User: Here are the target, the antitoxin HicB from Cytophagales, and a starting antibody Fv.

Target: MQQATYRVLLRREPEGLYTAMVPSIPGCVTWGETIEEAIAMAREAAEGCLEVYAEKGISIMDDSETFEYSIYLPSTHLTNQAA

Starting design: VH: DVQLQESGPSLVKPSQTLSLTCSVTGDSITSTRWSWIRKFPGNRLEYMGFVMHDGNPYYNPSLKSRISITRDTSKNQYYLDLNSVTTEDTATYYCANRTLDYWGQGTLVTVSA VL: DIVLTQSPATLSVTPGNSVSLSCRASQSVFFNLHWYQQKSHESPRLLIKYVATRVSGIPSRFSGSGSGTDFTLSINSVETEDFGMYFCQQNKPPLYTFGGGTKLEIK

Modelled complex:
Amino acid sequence: MQQATYRVLLRREPEGLYTAMVPSIPGCVTWGETIEEAIAMAREAAEGCLEVYAEKGISIMDDSETFEYSIYLPSTHLTNQAA
Amino acid sequence: DVQLQESGPSLVKPSQTLSLTCSVTGDSITSTRWSWIRKFPGNRLEYMGFVMHDGNPYYNPSLKSRISITRDTSKNQYYLDLNSVTTEDTATYYCANRTLDYWGQGTLVTVSA
Amino acid sequence: DIVLTQSPATLSVTPGNSVSLSCRASQSVFFNLHWYQQKSHESPRLLIKYVATRVSGIPSRFSGSGSGTDFTLSINSVETEDFGMYFCQQNKPPLYTFGGGTKLEIK
Repeated sequence: MQQATYRVLLRREPEGLYTAMVPSIPGCVTWGETIEEAIAMAREAAEGCLEVYAEKGISIMDDSETFEYSIYLPSTHLTNQAA
Repeated sequence: DVQLQESGPSLVKPSQTLSLTCSVTGDSITSTRWSWIRKFPGNRLEYMGFVMHDGNPYYNPSLKSRISITRDTSKNQYYLDLNSVTTEDTATYYCANRTLDYWGQGTLVTVSA
Repeated sequence: DIVLTQSPATLSVTPGNSVSLSCRASQSVFFNLHWYQQKSHESPRLLIKYVATRVSGIPSRFSGSGSGTDFTLSINSVETEDFGMYFCQQNKPPLYTFGGGTKLEIK
């Protein structure tokens, strides 16, 4: 059985939690206390999201054709961040 | 198979501290967060707080000045202390795991003079 | 705090009929909305996680749906074992909250 692939973006929050989002699934955002937990929660959230979208007849593309780049921007827009 | 069991007194006098223990079997209390929830006589559920896998707690702001959640990893137990109780703290108290899919059976605590 | 408002407070139904229970959130919880059943003298039981995912062992007559701040639990062909309290719950940091509950009772 062919599996769909979805990328998970993780952000460490100042309070020590990790926000997880699945960019290709609109609104798929959840949280975990560790990276491993955040990934597990993202998997569960993605399954629920996809079920909702399927019921509504909304097509969701997976990440099999997704490419990622990081871009460099000058730090003139950055502010001092709290320690 | 995860099992949780609450224990402690069923009757507490006003102004005293309500203290409960949750004993966990089938999983380590260092594997995830562990929660305390209570149900008031009107069937309203309140999430009281949790202890994280590393031992750091988080408390419902409405209880923050009165609540303490701690643990003992050698006994695989975690604890609830609620200070300065009033009759409004009468409730059934539950412990539960991170995803709230395993709950203890609950223990009714009555606060009465 | 995110307030979850459940309606109706009480729902009377004849076994075999279908019902829908509503849960509305005061702000978006994305898909972080879960449903619990609590029967008399029992602990809460997780039915559906992340809006629509039925937990293993939960009968297919239970289903969940919703978008934004508006969520629904549906029970098709209610059975006598389904009577009890139903709660929605959200887990958006920092604090989990529960709805006020819907009591499902025999008509």

How does the antibody sit?

Expert: The structures and outcomes here are computed by a structural model and have not been verified by measurement. Numbering is sequential along each chain.

The antibody covers a target strand, Val29 to Gly32, and a neighbouring helix. Heavy-chain Arg33 and Arg98 form salt bridges with target Glu33 and Glu37, respectively. Light-chain Asn32 hydrogen-bonds to the strand, while light-chain Phe31 and Tyr50 lie against the helix.

User: How does light-chain P93T affect the thermodynamic favourability of binding?

Expert: It is predicted to go up. Pro93, in CDR-L3, rests against target Leu17 and Trp31. Threonine only grazes Trp31, but neighbouring light-chain Pro94 takes over both contacts, while light-chain Phe30 loses target Val29. Removing one of two consecutive prolines may let the loop settle more comfortably. This mutant becomes the parent.

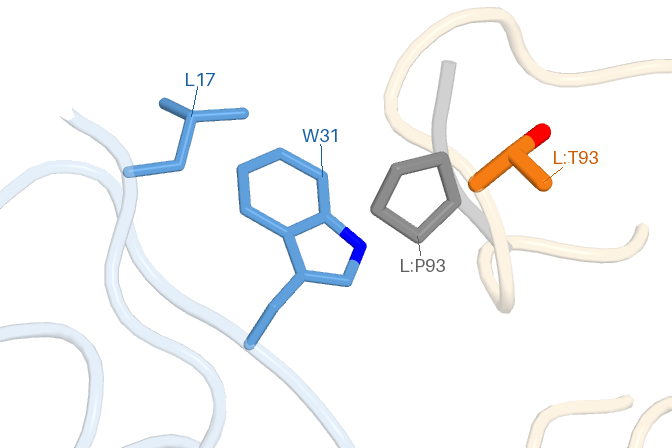
Light-chain P93T beside target Leu17 and Trp31, with the old side chain gray, the new one orange and target residues blue. Dashes in these pictures mark polar contacts in a single prediction; the text follows the consensus of the predictions, so the two can differ.

User: Is binding enhanced by light-chain N32L with P94F?

Expert: No, it is predicted to be greatly diminished. In the parent, Asn32 hydrogen-bonds to target Thr30 and the Val29 backbone, and Pro94 lies against target Leu17 and Trp31. The mutant cannot be placed reliably, so its contacts are unknown. Leucine's side chain cannot make those hydrogen bonds, and phenylalanine is much bulkier than proline, so either could be responsible. Neither is kept.

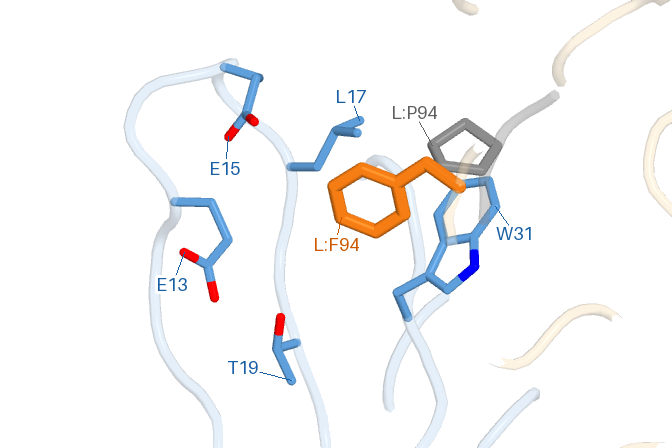
Light-chain P94F with target Glu13, Glu15, Leu17, Thr19 and Trp31.

User: Is binding preserved, improved, or reduced following light-chain Y50F?

Expert: Improved, by prediction. This CDR-L2 ring stays against target Glu44 and Ala45, giving up only the hydroxyl and its hydrogen bond to target Thr30. Heavy-chain Arg98 gains a salt bridge to target Glu33, and light-chain Phe30 regains target Val29. Perhaps the hydrogen bond does not repay the cost of taking the hydroxyl out of water. Phe50 joins the parent.

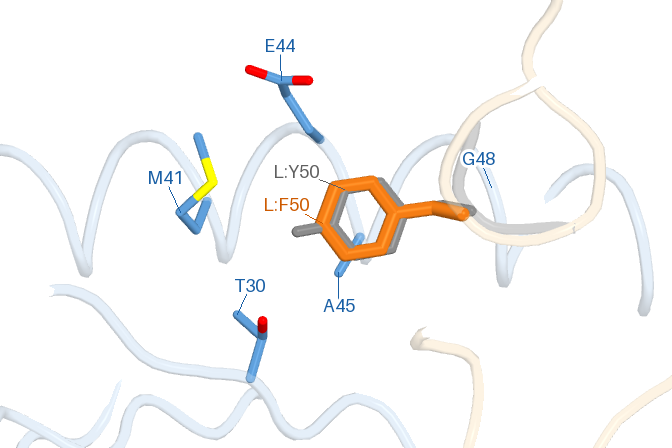
Light-chain Y50F with target Thr30, Met41, Glu44, Ala45 and Gly48.

User: Does light-chain A52N give better affinity than the parent has?

Expert: No, much poorer predicted affinity. Ala52 in CDR-L2 nestles against target Glu51. Asparagine merely brushes Gly48, Glu51, Val52 and Glu55 on that helix, and a new hydrogen bond from light-chain Ser67 to target Lys56 does not compensate. The spot may be too tight for a larger, polar side chain. Alanine stays.

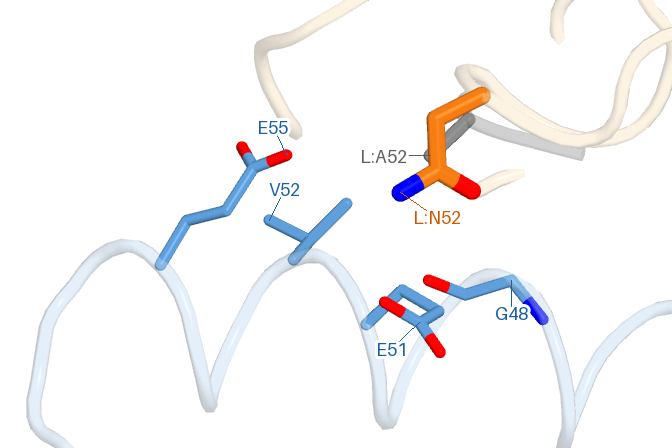
Light-chain A52N with target Gly48, Glu51, Val52 and Glu55.

User: Quick check on light-chain N32L with P94R: gain, loss, or wash?

Expert: A predicted loss. Leu32 still touches target Thr30 but lacks the hydrogen bonds to the strand. Arg94 keeps proline's contact with target Trp31 and adds Leu17, a hydrogen bond to the Glu15 backbone and a salt bridge to Glu33. Meanwhile, heavy-chain Arg98 and His53 lose their bonds to Glu33, so the new bridge may just replace an old one. Both mutants carrying N32L fare poorly, which suggests the asparagine matters without isolating it. The parent stands.

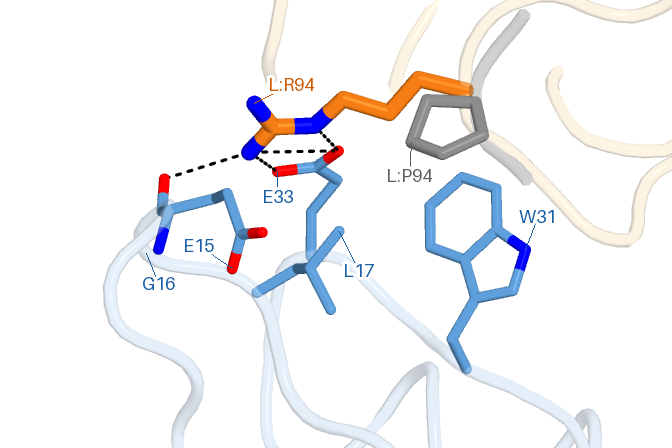
Light-chain P94R with target Glu15, Leu17, Trp31 and Glu33.

User: What does light-chain F50L do to the favourability of binding?

Expert: It goes down sharply in the model. Leucine still meets target Glu44 and Ala45, but light-chain Asn32 loses its hydrogen bond to target Thr30, and light-chain Ala52 comes off target Glu51, which instead hydrogen-bonds to light-chain Thr53. A flat ring may seat the surrounding loops in a way that a branched side chain cannot. Phe50 is retained.

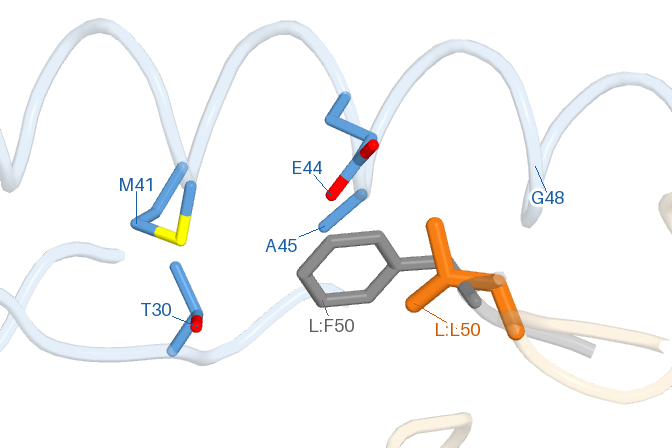
Light-chain F50L with target Thr30, Met41, Glu44, Ala45 and Gly48.

User: Does light-chain F30M with F31P enhance binding?

Expert: No, it is expected to be diminished. In CDR-L1, Phe30 lies on target Gly27 and Val29, while Phe31 spans Gly27, Cys49, Val52 and Tyr53. Met30 moves over to Cys49 and Val52, and Pro31 reaches Ala45 and Cys49, leaving Gly27 and Tyr53 without these partners. Poorer coverage of this hydrophobic patch, or proline's constraint on the loop, could explain the loss. The pair is dropped.

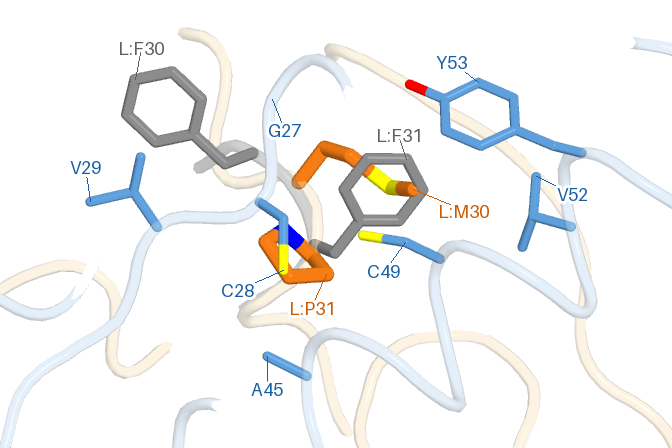
Light-chain F30M and F31P with target Gly27, Val29, Ala45, Cys49, Val52 and Tyr53.

User: With light-chain F30D, is binding preserved, improved, or reduced?

Expert: Preserved, as modelled. Aspartate only skims target Gly27 and Val29, where the ring lay. Elsewhere contacts are traded: heavy-chain Arg98 loses its bridge to target Glu33, while light-chain Phe50 picks up target Met41. Since a small, charged residue does about as well, the ring at 30 probably contributes little. The parent keeps Phe30.

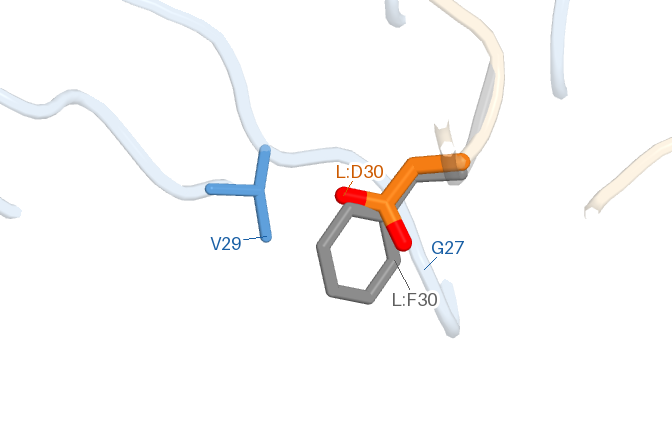
Light-chain F30D with target Gly27 and Val29.

User: Does light-chain F30R with P94E beat the parent's affinity?

Expert: No, the computed affinity is far poorer. Arg30 maintains the contacts with target Gly27 and Val29, whereas Glu94 touches target Leu17 in place of Trp31. Heavy-chain His53 loses target Glu33, and heavy-chain Arg33 loses its bridge to target Glu37. A negative charge near target Glu33 is a plausible culprit, though the two mutations cannot be separated. Neither is carried forward.

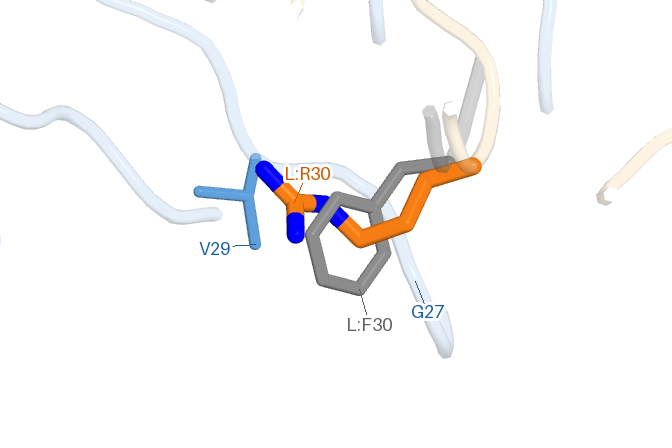
Light-chain F30R with target Gly27 and Val29.

User: Heavy-chain T99K with light-chain N91S: gain, loss, or wash?

Expert: A predicted gain. In the parent, Thr99 of CDR-H3 has no consistent contact. Lysine lays its long chain against target Met41 and forms a salt bridge with Glu44, a good chemical match for this acidic helix. Ser91 retains asparagine's backbone hydrogen bond to target Trp31. Heavy-chain Arg98 gains a hydrogen bond to the Trp31 backbone and heavy-chain Thr32 one to target Glu37, although the heavy-chain arginines give up some salt bridges. The credit belongs to the pair, and both enter the parent.

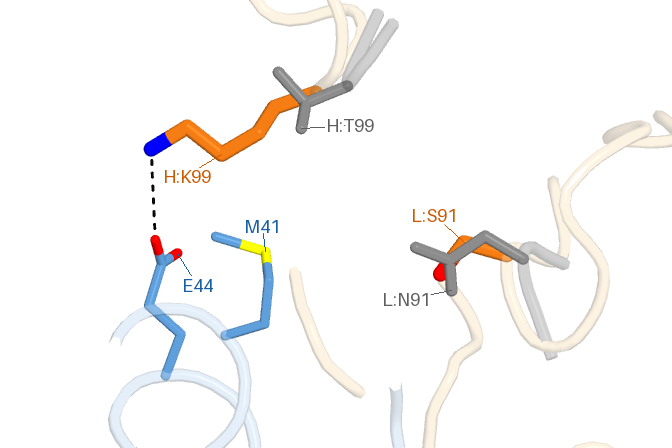
The heavy-chain T99K and light-chain N91S mutant, with target Met41 and Glu44.

User: How does heavy-chain K99Y change the thermodynamics of binding?

Expert: Predicted favourability goes down. Tyrosine keeps the contact with target Met41 but cannot form the salt bridge to Glu44. The hydrogen bonds just gained by heavy-chain Thr32 and Arg98 also disappear, though heavy-chain Arg33 recovers its bridges. This suggests that lysine's charge is useful beyond its packing. Lys99 stays.

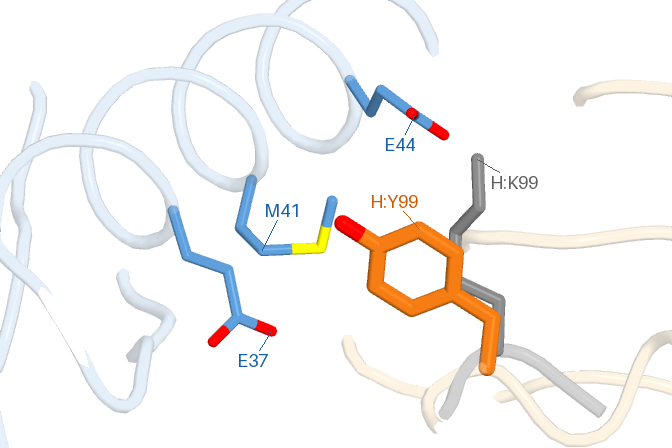
Heavy-chain K99Y with target Glu37, Met41 and Glu44.

User: Is binding enhanced in the light-chain F50V and S91Q mutant?

Expert: No, it is heavily diminished in the prediction. Gln91 keeps the backbone hydrogen bond to target Trp31, but Val50 touches target Gly48 instead of Glu44 and Ala45. Light-chain Asn32 loses target Thr30, and light-chain Ala52 loses target Glu51. The resemblance to F50L points toward the missing ring, although glutamine may contribute too. The parent is unchanged.

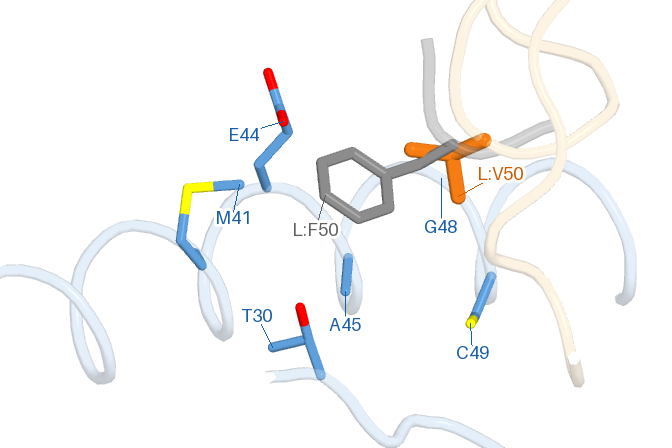
Light-chain F50V with target Thr30, Met41, Glu44, Ala45 and Gly48.

User: Does light-chain F31S preserve, improve, or reduce binding?

Expert: It is expected to reduce it. Phenylalanine bridges target Gly27 and the helix residues Cys49, Val52 and Tyr53. Serine makes only glancing contacts nearby and misses Val52 and Tyr53 altogether. With no other contact changes apparent, lost hydrophobic packing is the likely cause. Phe31 remains.

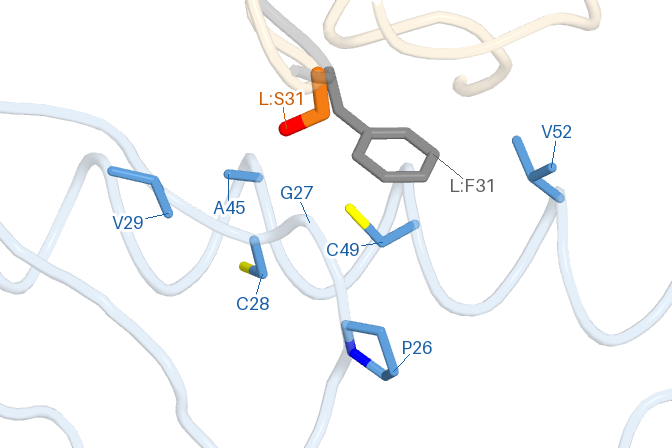
Light-chain F31S with target Gly27, Cys28, Val29, Ala45, Cys49 and Val52.

User: Does heavy-chain R98S with light-chain F31V give better affinity than the parent?

Expert: No, poorer modelled affinity. Arg98 bridges to target Glu37, hydrogen-bonds to the Trp31 backbone and leans on Trp31 and Met41, while serine scarcely reaches Glu37. Val31 contacts target Ala45 and Cys49 but loses Gly27, Val52 and Tyr53. Heavy-chain Lys99 also comes off Met41. Both mutations shorten a well-connected side chain, so both may cost something. Neither is adopted.

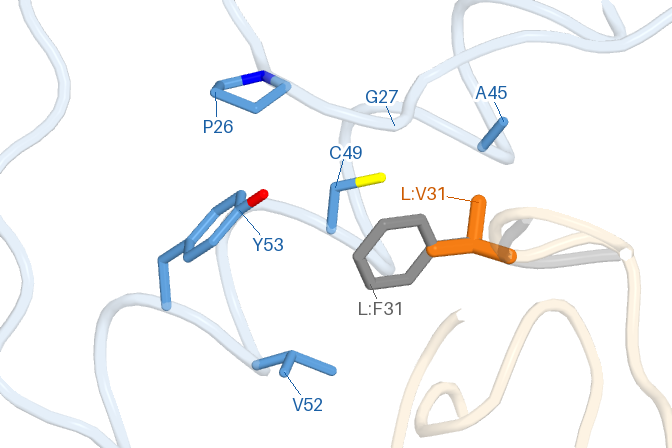
Light-chain F31V with target Gly27, Ala45, Cys49, Val52 and Tyr53.

User: And light-chain T53I: gain, loss, or wash?

Expert: A predicted wash. Thr53 in CDR-L2 hydrogen-bonds to the backbone of target Gly48. Isoleucine instead rests against Glu47 and Gly48, while light-chain Asn32 loses its packing on target Thr30. The new nonpolar contact may roughly offset the losses. The parent keeps threonine.

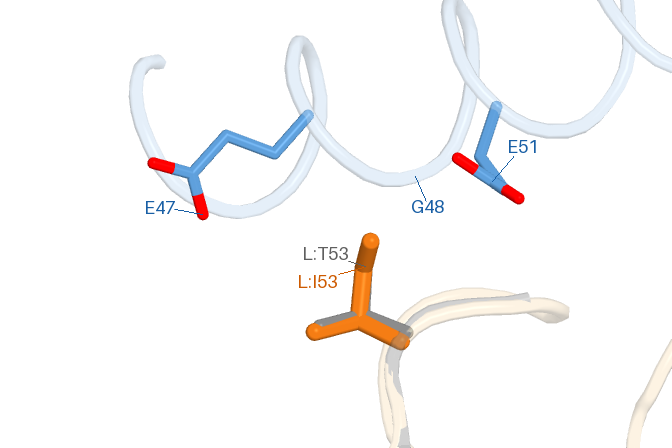
Light-chain T53I with target Glu47, Gly48 and Glu51.

User: Which design is best overall?

Expert: The one carrying light-chain Y50F, N91S and P93T with heavy-chain T99K. Its predicted binding is far better than the starting design's, and its interface is modelled with confidence.

Final design: VH: DVQLQESGPSLVKPSQTLSLTCSVTGDSITSTRWSWIRKFPGNRLEYMGFVMHDGNPYYNPSLKSRISITRDTSKNQYYLDLNSVTTEDTATYYCANRKLDYWGQGTLVTVSA VL: DIVLTQSPATLSVTPGNSVSLSCRASQSVFFNLHWYQQKSHESPRLLIKFVATRVSGIPSRFSGSGSGTDFTLSINSVETEDFGMYFCQQSKTPLYTFGGGTKLEIK

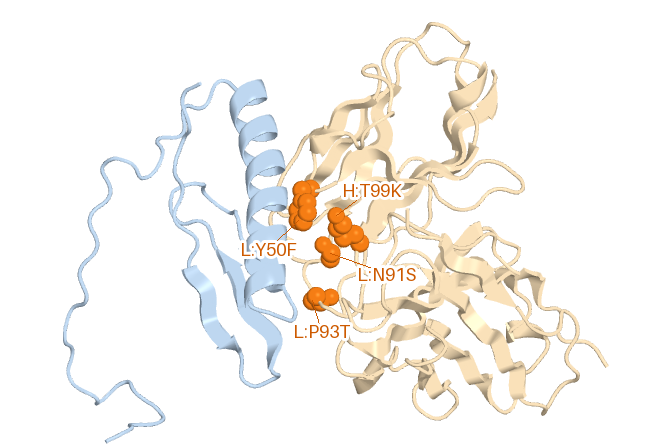
The final complex, with the target pale blue, the binder pale orange and side chains that differ from the start as orange spheres.

User: So what does this target want from a binder?

Expert: The predictions favor aromatic rings against its helix: phenylalanine at light-chain 31 over target Cys49, Val52 and Tyr53, and at light-chain 50 over target Glu44 and Ala45, where it also beats tyrosine. Nearby, light-chain 52 does best as a small alanine.

On the acidic side, they favor long, positive side chains, with heavy-chain Lys99 reaching target Glu44 and Arg98 reaching Glu37, both lying across Met41. Along the strand, they favor light-chain Asn32 for hydrogen bonds, and Thr93 followed by Pro94, which covers target Leu17 and Trp31. The support for Arg98, Asn32 and Pro94 comes only from paired mutations.

Light-chain 30 tolerates aspartate and 53 tolerates isoleucine. The changes to avoid, by these predictions, are replacing the light-chain ring at 31 or 50 with a smaller side chain, putting a larger polar residue at light-chain 52, removing the CDR-H3 positive charges, and probably adding a negative charge near target Glu33.